# Fitting an antibody to a greasy helix with a charged rim on a STAS domain

The target is a STAS domain-containing protein from Blastopirellula, and the binder is an antibody Fv, a heavy and a light variable domain. The site poses a mixed chemical problem. Its centre is a helical surface rich in leucine, valine, methionine and phenylalanine, which rewards nonpolar cover. Around that lie lysines, arginines and an aspartate, which punish a side chain that buries their charge without answering it. A good binder has to be greasy in the middle and polar at the edge.

Everything here, structures and changes in binding alike, is a model's prediction and not an observation. Whether any of these antibodies really binds is unknown.

Target sequence: MELHVVSHDGDVVQVAVSGRVTQDGSTRETEPISALIGLDAYQRTVLLNMQEADIIDSSGVGWLLTCHKRFNEANGKLIMFNMPQIVANVFKLMRLDSFFHIVANGEAAMRMAQGENRD

Starting antibody, heavy then light chain: VH: EVQLVESGGALVQPGRSLRLSCAASGFTSNIYWAHWVRQAPGKGLEWVSGILVIADRIGYADSVKGRFTISRDNAKNSLYLQVNSLRAEDTALYYCVKNAFFDGDTLANLTLNDYWGQGTLVTVSS VL: DIVMTQFPLSLPVTPGEPASISCRSSQSLVRYNGNNYLDWYLQKPGQSPQLLIYLVSDRYSGVPDRFSGSGSGTDFTLKISRVEAEDVGVYYCMQMLEWMTFGQGTRLEIK

The two are predicted to dock like this:
């Protein structure tokens, strides 16, 4: 799994995910988003572009659930978009769509970041 | 091979408390939904409470908020429901329900597994 | 709060004939990519509920192909193409968009 910053505009940061969405075999002390953009990440709105994700495993789902919790606790927001069908099917089966902030594309992600969510 | 066994149901007076337990055997998923669903005698199914185990997301039906508390013990593979300030309308068979997901290292061939126990009966009567 | 409404509540059927049960939700069960979070359960006499259909139309493991589900948004249907004696029980629709809400149940009985 690789993460990289696509853009950084005030409190909104776009990050792209590529490869297998997983935490298996890696160091577990540092969450990958905060490792990339710092611990203040969870106070921001992060737009996670999933277009280049290949597949997801259970450790990857666990990672995203942990991220969701940390963003909520810090009054930030994690918004995922461009979900590949194979990853979307996992979230569908596990009934996680309503749990996370998931939108179709980057335009919808930006609207959610700017629209009815003021803080 | 997966079994859910509920316990702790009893006949009690209104205002009393009980602790319901659900012990799982053969259950190995680290990510699952768990619920308590109740059924009053001769009535339909009513969701009471749920938890997404790994994320600490908990929900309660409005009828039990403030009186019931769901919890878990991962080491014991157990789910609990503390039921306080019991009322006559809480009389029901209480089911433990788990939705588990099994696949190898990838979730490419993910399957849903829906497990129900046999229930534990709570009767609230004066 | 999502309210689930079933019709009919009682369904007497002659063996070998088809059966159809309707379920309506008070709000759309659709999420961002067209997913509908509607399941069907059967509770046979004296047994715990068992999952029949999930995500509108997917049969759970071991469920015969005479059971089928359809619908979208707020309106959903369970069909049994040819009712058998073992199909007796109470059928529930259930939403899982936000936790769980069950319909009132439809009692299927053999005439």
């Amino acid at each position: 799994m690789e993460l990289h910053v696509v853009s950084h505009d005030g409190d909104v940061v776009q990050v792209a995910v590529s490869g297998r969405v997983t935490q298996d075999g890696s160091t577990r002390e540092t969450e990958p988003i905060s490792a990339l953009i710092g611990l203040d990440a969870y106070q921001r709105t992060v737009l996670l572009n999933m277009q280049e994700a290949d597949i997801i495993d259970s450790s990857g789902v666990g990672w995203l659930l942990t991220c969701h919790k940390r963003f909520n606790e810090a009054n930030g927001k994690l918004i995922m978009f461009n979900m590949p069908q194979i990853v979307a099917n996992v979230f569908k089966l596990m009934r996680l769509d309503s749990f996370f902030h998931i939108v179709a594309n980057g335009e919808a992600a930006m609207r959610m970041a700017q629209g009815e969510n003021r803080d | 091979e997966v079994q859910l066994v509920e316990s702790g149901g009893a006949l009690v007076q209104p205002g009393r408390s009980l602790r319901l337990s659900c012990a799982a055997s053969g259950f190995t998923s680290n990510i699952y939904w768990a619920h308590w669903v109740r059924q009053a005698p001769g009535k339909g199914l009513e969701w009471v409470s749920g938890i997404l185990v790994i994320a600490d997301r908990i929900g309660y039906a409005d009828s039990v908020k403030g009186r019931f508390t769901i919890s878990r013990d991962n080491a014991k593979n157990s789910l609990y429901l503390q039921v306080n300030s019991l009322r006559a309308e809480d009389t029901a068979l209480y089911y433990c329900v788990k939705n588990a997901f099994f696949d190898g290292d990838t979730l490419a061939n993910l399957t849903l597994n829906d497990y129900w126990g046999q229930g534990t009966l709570v009767t609230v009567s004066s | 709060d999502i309210v689930m409404t079933q019709f009919p509540l009682s369904l007497p059927v002659t063996p070998g004939e088809p059966a159809s049960i309707s379920c309506r939700s008070s709000q759309s069960l659709v999420r961002y990519n067209g997913n509908n979070y509607l399941d069907w359960y059967l509770q046979k006499p004296g047994q715990s509920p068992q999952l029949l259909i999930y995500l509108v139309s997917d049969r759970y493991s071991g469920v015969p192909d005479r059971f089928s589900g359809s619908g979208s948004g707020t309106d959903f249907t369970l069909k049994i193409s040819r009712v058998e004696a073992e199909d007796v029980g109470v059928y529930y629709c259930m939403q899982m968009l936000e936790w769980m809400t069950f319909g009132q149940g439809t009692r299927l009985e053999i005439k």

Residues are numbered sequentially along each chain, not by an antibody scheme. In the starting design, heavy-chain I31, L52, I54 and A55 cover S58, V61, L65 and F99 of the target, while F101, L107 and L110 in CDR-H3 cover V90, L93 and M94. The light chain works the charged edge: Y37 touches K92, R95 and D97, and D39 forms a salt bridge with R95. Each design below is compared with the best so far, the reference.

## Heavy R57L + light N33Q

Heavy R57, in CDR-H2, lies against target F99. Light N33, in CDR-L1, only grazes A88 and D97. The mutations swap a charged side chain for a nonpolar one and lengthen an amide by one carbon.

Once the R57L + N33Q variant is adopted, the binder is predicted to hold the target more tightly, so both mutations pass into the reference. L57 still covers F99, and Q33 now hydrogen-bonds to Q85. A nonpolar side chain probably suits F99 better than a charged one, though the pair was made together and the gain can't be divided.

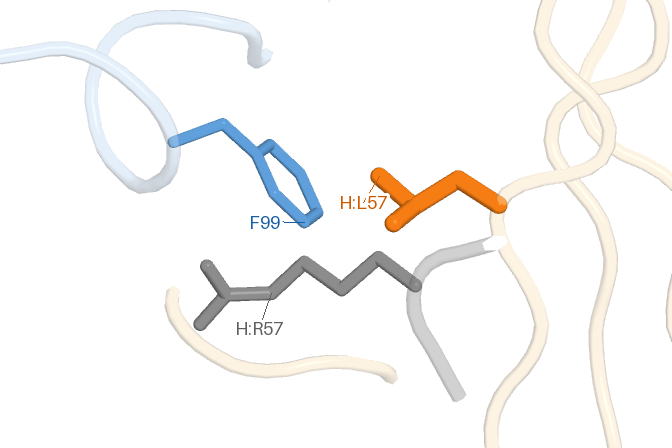
Close-up of heavy R57L beside target F99, with the old side chain in gray, the new one in orange and the target in blue. The close-ups each come from a single predicted structure, whose polar contacts are dashed; only those that persist from model to model count as bonds in the text.

## Heavy D114V + light M96Y + light E98G

Heavy D114, in CDR-H3, has no steady contact with the target. In CDR-L3, light M96 makes only slight contact with R95, and E98 makes none that lasts.

For the D114V + M96Y + E98G variant, we'd expect binding to be stronger than the reference's, and all three mutations are carried forward. Y96 now sits firmly against R95, G98 comes marginally near S98 and F99, and V114 still touches nothing. The hydrogen bond from light N35 to D97 is lost. A ring with a polar hydroxyl plausibly suits a charged neighbour better than methionine does, but no single mutation is isolated here.

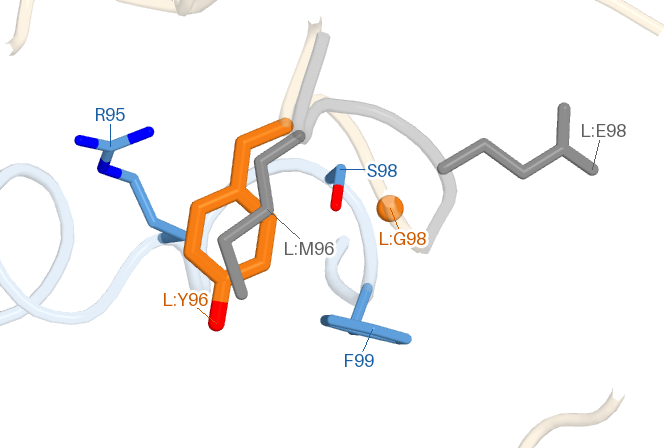
Close-up of light M96Y and E98G near target R95, S98 and F99.

## Heavy L112W + light Y96A

Heavy L112, in CDR-H3, has a marginal contact with L93. Light Y96 is the tyrosine resting on R95.

Should L112W + Y96A be made, recognition of the target is predicted to deteriorate, and the reference stands. W112 gains nothing over L112 despite its size. A96 still touches R95, and light N35 regains its hydrogen bond to D97, but light L55 loses R95. Alanine offers the arginine neither a ring nor a hydroxyl, which may be part of the cost.

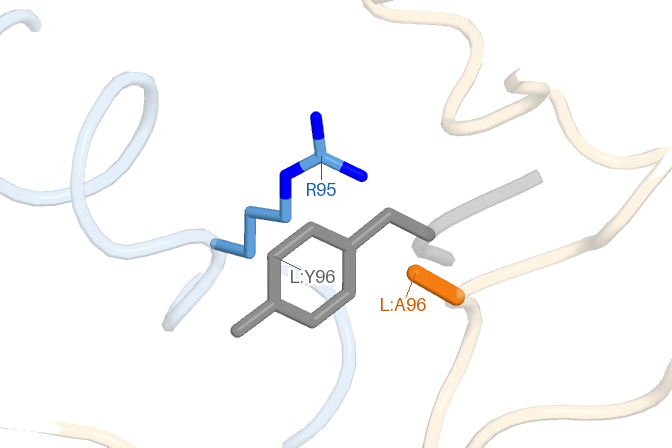
Close-up of light Y96A at target R95.

## Heavy N30D + A55G + F101L

All three mutations are in the heavy chain. N30, in CDR-H1, skirts S58; A55, in CDR-H2, touches L65; F101, in CDR-H3, covers L93 and M94.

Once the N30D + A55G + F101L variant is adopted, the binder is predicted to hold the target as before, so the reference is unchanged. L101 covers the same two residues as F101. G55 lets go of L65, while neighbouring D56 picks up a salt bridge with K69. Leucine is probably nonpolar and large enough to stand in for phenylalanine on this patch.

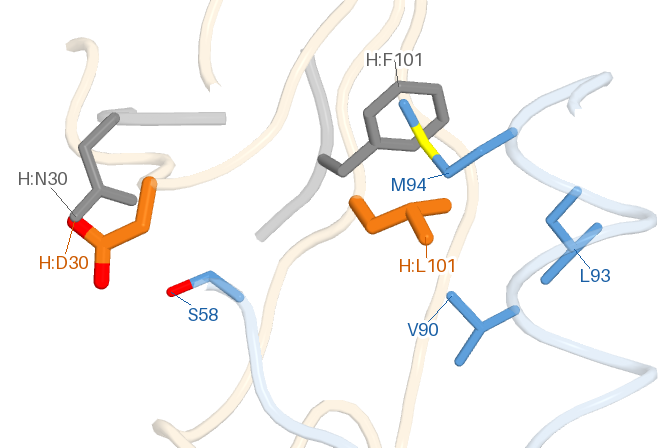
Close-up of heavy F101L and N30D near target S58, V90, L93 and M94.

## Heavy F101L + L110P

The same F101 mutation is now paired with one at L110, also in CDR-H3, whose side chain covers V90, L93 and M94.

For the F101L + L110P variant, we'd expect binding to be on par with the reference's, which is kept. P110 retains only L93, but L101 extends to V90 as well as L93 and M94, and heavy W33 gains contact with M94. One nonpolar residue seems to take over surface that another gives up.

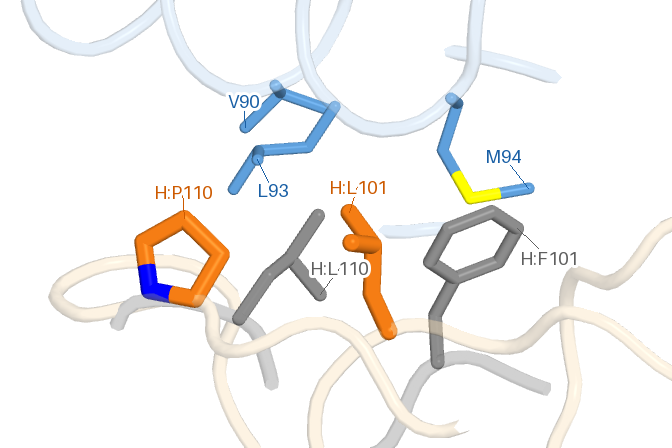
Close-up of heavy F101L and L110P against target V90, L93 and M94.

## Heavy F101W + light Y32M + light L55W

Heavy F101 covers L93 and M94. Light Y32, in CDR-L1, rests on I102 and V103, and light L55, in CDR-L2, lies across K92 and R95.

Should F101W + Y32M + L55W be made, recognition is predicted to deteriorate severely, and none of it is kept. W101 holds M94 but loses L93. M32 trades V103 for A88 and D97. W55 moves from R95 to L93, and light Y37 loses R95 too. Tryptophan may simply be too bulky for one or both of its positions, though three simultaneous mutations leave the blame open.

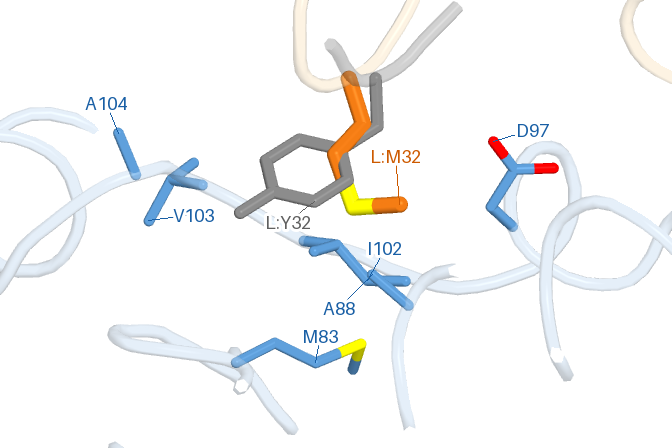
Close-up of light Y32M near target M83, A88, D97, I102, V103 and A104.

## Heavy I31L + N99T

Heavy I31, in CDR-H1, touches S58 and M94. Heavy N99, at the start of CDR-H3, has no steady contact with the target.

Once the I31L + N99T variant is adopted, binding is predicted to stay as it was, and the reference remains. L31 keeps M94 and drops S58, while T99 is as remote as N99. Exchanging one nonpolar side chain for another of equal size probably changes little here.

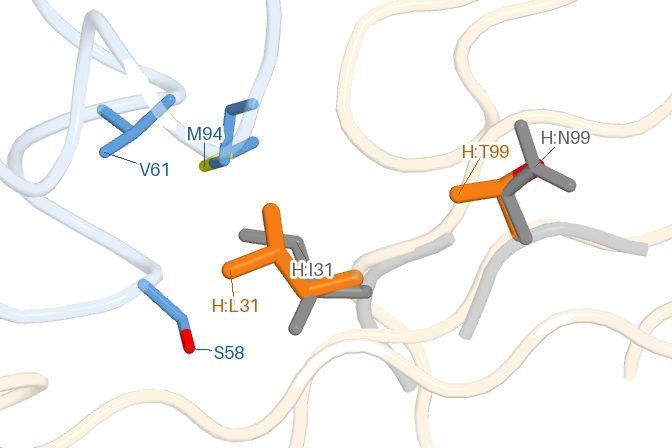
Close-up of heavy I31L and N99T near target S58, V61 and M94.

## Heavy L57Y + light D39N + light W99I

Heavy L57 covers F99, and light W99, in CDR-L3, touches the same phenylalanine. Light D39, in CDR-L1, holds R95 in a salt bridge.

For the L57Y + D39N + W99I variant, we'd expect binding to be far weaker than the reference's, so it is set aside. Y57 gains contact with L65 and a hydrogen bond to its backbone. Against that, N39 and I99 touch nothing steadily, and light Y37 and L55 lose K92 and R95 respectively. Asparagine carries no charge to pair with the arginine, a likely contributor to the loss.

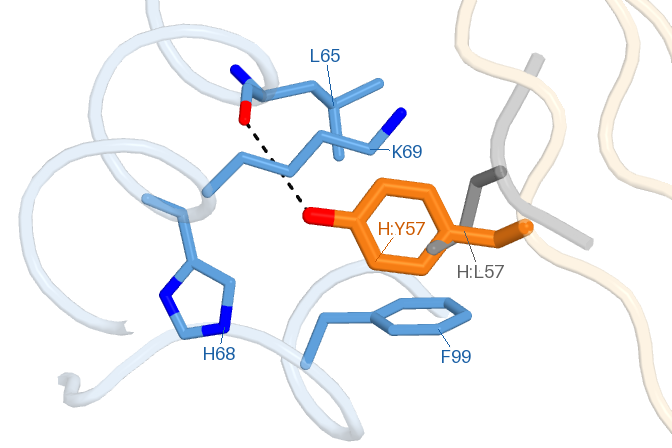
Close-up of heavy L57Y near target L65, H68, K69 and F99.

## Heavy L52N + light R31Y + light Y32L

Heavy L52, in CDR-H2, covers L65. In CDR-L1, light R31 lies against D97 and Y32 against I102 and V103.

Should L52N + R31Y + Y32L be made, recognition of the target is predicted to deteriorate sharply, and the reference holds. Y31 touches K92 and D97, and L32 keeps both of its contacts. The heavy chain fares worse: N52 moves to R95, A55 loses L65 and L57 loses F99. A polar amide is a poor match for a leucine patch, which may explain part of the drop.

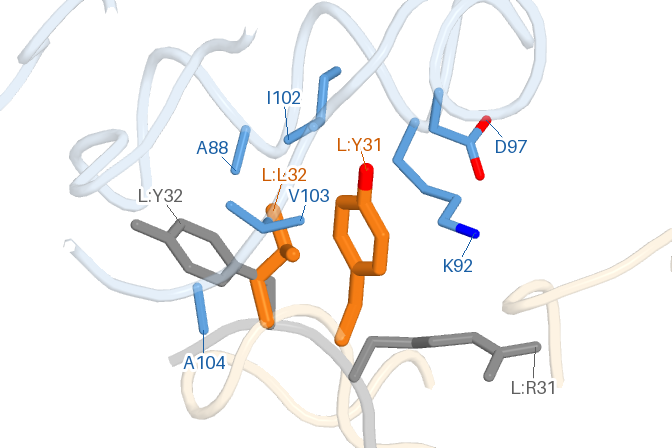
Close-up of light Y32L and R31Y, with the old binder laid onto the new pose, near target A88, K92, D97, I102, V103 and A104.

## Heavy A55E + light Y96S + light G98Y

Heavy A55 touches L65, light Y96 covers R95, and light G98 comes only marginally near S98 and F99.

Once the A55E + Y96S + G98Y variant is adopted, the binder is predicted to hold the target about as well as before, so nothing is carried forward. E55 reaches G62 and L65, hydrogen-bonds to T66 and, through its backbone, to K69. S96 hydrogen-bonds to R95, and Y98 settles on F99. Serine's hydroxyl may partly make up for the lost ring beside the arginine. Why so many new contacts bring no predicted gain is not clear from the model.

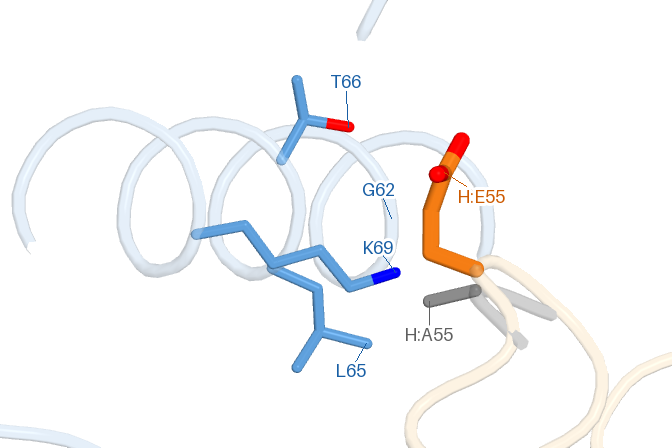
Close-up of heavy A55E near target G62, L65, T66 and K69.

## Heavy F101Y + light Y32F + light D39G

Heavy F101 covers L93 and M94, light Y32 covers I102 and V103, and light D39 pairs with R95.

For the F101Y + Y32F + D39G variant, we'd expect binding to be weaker than the reference's, which stays in place. Y101 and F32 keep their old contacts, and F32 adds D97. G39 touches nothing steadily, and light Y37 and L55 lose K92 and R95. With most other contacts kept, the missing charge opposite R95 is a reasonable suspect, though not an isolated one.

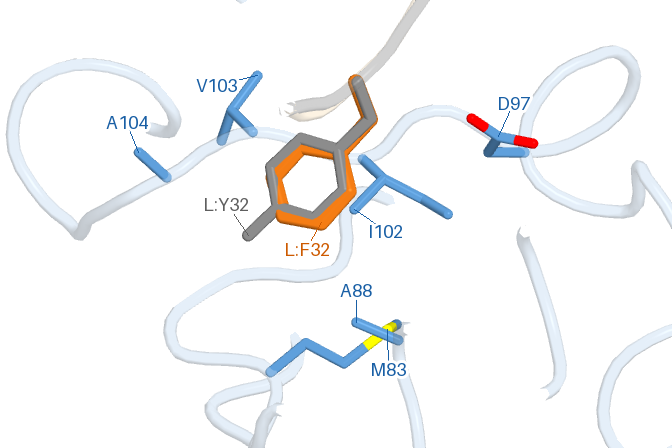
Close-up of light Y32F near target M83, A88, D97, I102, V103 and A104.

## Heavy A108G + light L55E

Heavy A108, in CDR-H3, touches I86. Light L55 lies across K92 and R95.

Should A108G + L55E be made, recognition is predicted to deteriorate badly, and both mutations are dropped. E55 does form a salt bridge with K92, but it leaves R95, and light Y37 loses its packing against both residues. G108 no longer touches I86. One new ion pair apparently does not repay the contacts lost around it.

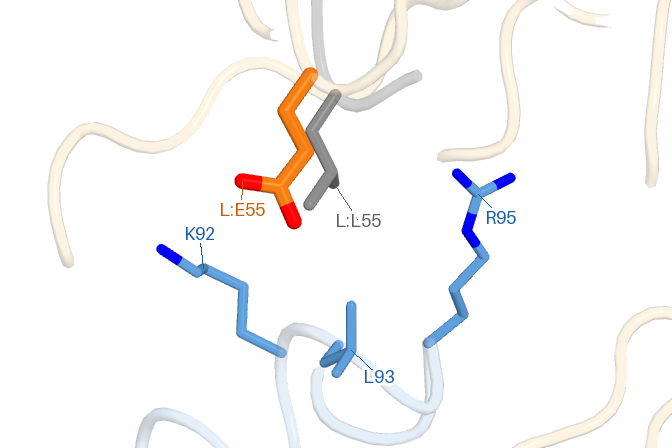
Close-up of light L55E near target K92, L93 and R95.

## Heavy F101V + light Y96F

Heavy F101 covers L93 and M94, and light Y96 covers R95. One mutation shortens a nonpolar side chain; the other removes a hydroxyl.

Once the F101V + Y96F variant is adopted, the binder is predicted to hold the target more loosely, so the reference is retained. V101 and F96 both keep their partners. The losses lie elsewhere in CDR-H3: the D105 backbone hydrogen bond to R20, T106 on I55, and L110 on L93. Valine may be too small to fill the space that phenylalanine occupies.

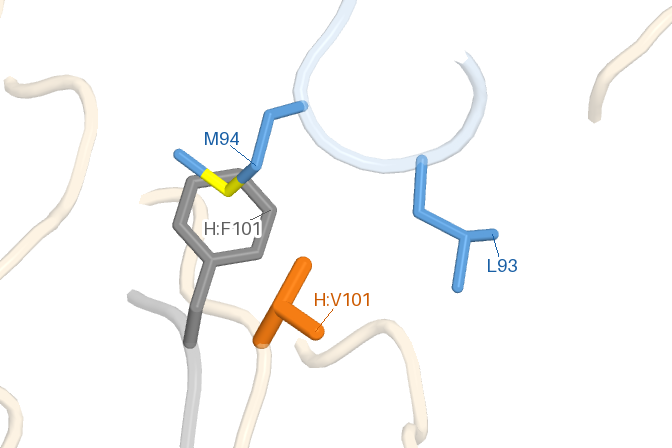
Close-up of heavy F101V near target L93 and M94.

## Heavy N30D + light Q33N + light Y96F

Heavy N30 skirts S58, light Q33 hydrogen-bonds to Q85, and light Y96 rests on R95.

For the N30D + Q33N + Y96F variant, we'd expect binding to be weaker than the reference's, and it is not adopted. D30 loses even its slight contact, F96 stays on R95, and N33 falls back to grazing A88 and D97. The shorter amide probably cannot reach Q85, although Y96F could also share the cost.

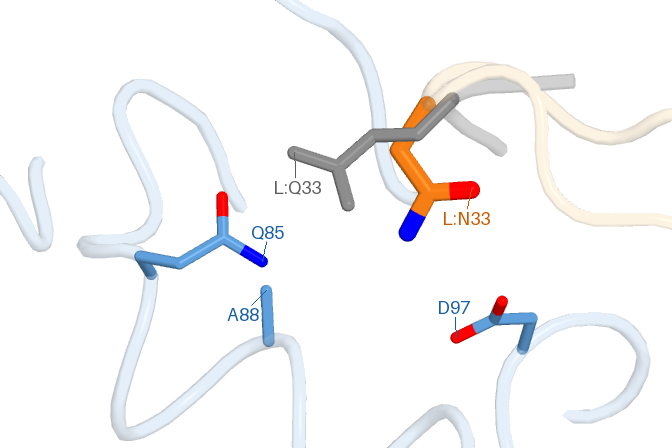
Close-up of light Q33N near target Q85, A88 and D97.

## Heavy I31L + T111V

Heavy I31 touches S58 and M94. T111, in CDR-H3, has no steady contact with the target.

Should I31L + T111V be made, recognition of the target is predicted to continue unaltered, and the reference carries on. L31 again keeps M94 and gives up S58, while V111 comes only marginally near L93. Both changes are small and nonpolar in result, consistent with little effect.

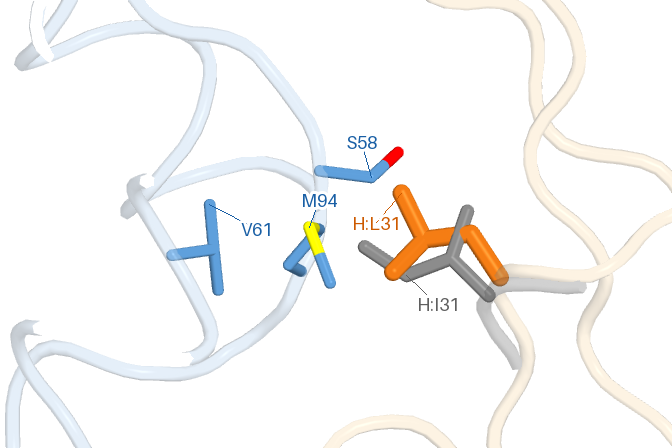
Close-up of heavy I31L near target S58, V61 and M94.

## Heavy T106I + light R31N

Heavy T106, in CDR-H3, touches I55, and light R31 lies against D97.

Once the T106I + R31N variant is adopted, binding is predicted to be much as before, so the reference is unchanged. I106 stays on I55, and heavy A108 joins it there. N31 adds a hydrogen bond to D97, but heavy D105 loses its backbone hydrogen bond to R20. Gains and losses may roughly cancel.

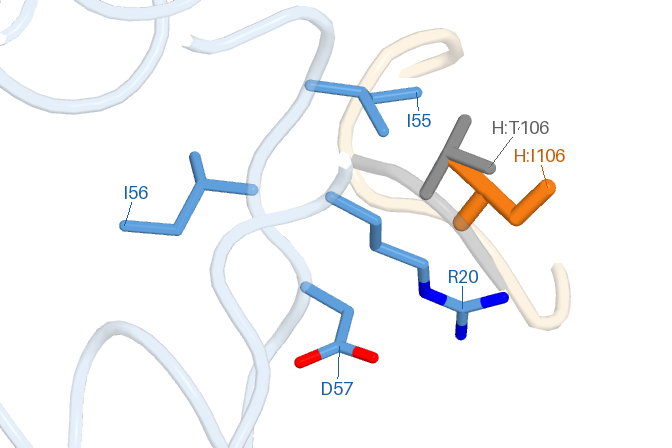
Close-up of heavy T106I near target R20, I55, I56 and D57.

## Heavy L57I + T106Y + L107F

Heavy L57 covers F99, T106 touches I55, and L107, its neighbour in CDR-H3, rests on D57 and V90.

For the L57I + T106Y + L107F variant, we'd expect binding to be on par with the reference's, which is therefore kept. I57 still covers F99. Y106 hydrogen-bonds to R20 and spreads over I55 and D57, while F107 reaches I56, S58 and M94 as well. In exchange, heavy I31 loses S58, the D105 backbone bond to R20 goes, and light Y96 leaves R95. The larger aromatics may gain contact only at their neighbours' expense.

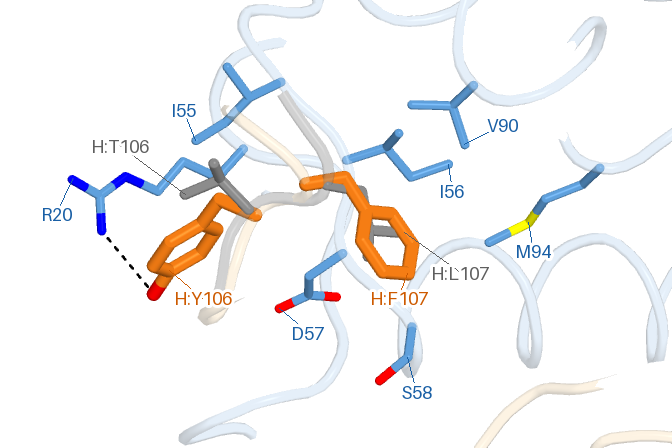
Close-up of heavy L107F and T106Y near target R20, I55, I56, D57, S58, V90 and M94.

## The best design

The best design is the reference that carries heavy R57L and D114V with light N33Q, M96Y and E98G. It is predicted to bind better than the starting antibody.

Final sequence, heavy then light chain: VH: EVQLVESGGALVQPGRSLRLSCAASGFTSNIYWAHWVRQAPGKGLEWVSGILVIADLIGYADSVKGRFTISRDNAKNSLYLQVNSLRAEDTALYYCVKNAFFDGDTLANLTLNVYWGQGTLVTVSS VL: DIVMTQFPLSLPVTPGEPASISCRSSQSLVRYQGNNYLDWYLQKPGQSPQLLIYLVSDRYSGVPDRFSGSGSGTDFTLKISRVEAEDVGVYYCMQYLGWMTFGQGTRLEIK

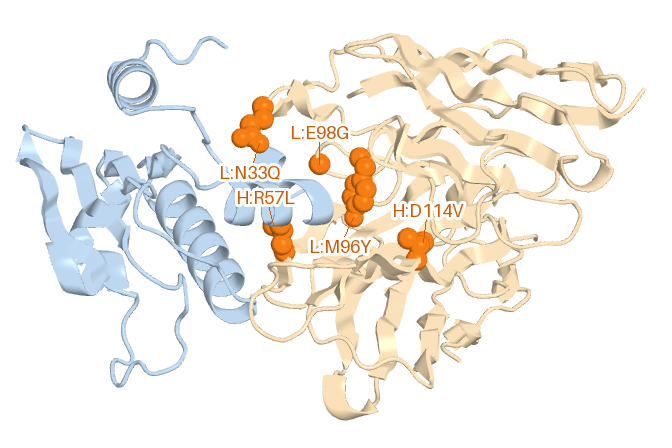
The whole final complex, target in pale blue and binder in pale orange, with the side chains that differ from the start shown as orange spheres.

## What this target wants from a binder

The predictions favor a nonpolar heavy chain over the helices. Position 57 does well with leucine or isoleucine against F99. Position 31 accepts isoleucine or leucine, and position 101 phenylalanine or leucine; valine, tyrosine and tryptophan at 101 appear only in weaker designs, always with other mutations. Leucine at 52 looks worth keeping over L65, since its one polar replacement falls in a much weaker design. Positions 55 and 106 are tolerant, taking quite different side chains without predicted gain or loss.

The light chain should answer charge and polarity. An acid at position 39 opposite R95 is favored: both designs that remove it are predicted to be weaker. At 96, the designs that hold up carry a hydroxyl, from tyrosine or serine, whereas those with alanine or phenylalanine weaken. Glutamine at 33 appears better than asparagine because it reaches Q85. Leucine at 55 is best left alone, as tryptophan and glutamate both occur in much weaker designs.

What to avoid, then, is polarity over L65, excess bulk at heavy 101 or light 55, and an unanswered R95. Most of these lessons come from mutations made together, so they are leads to test one at a time.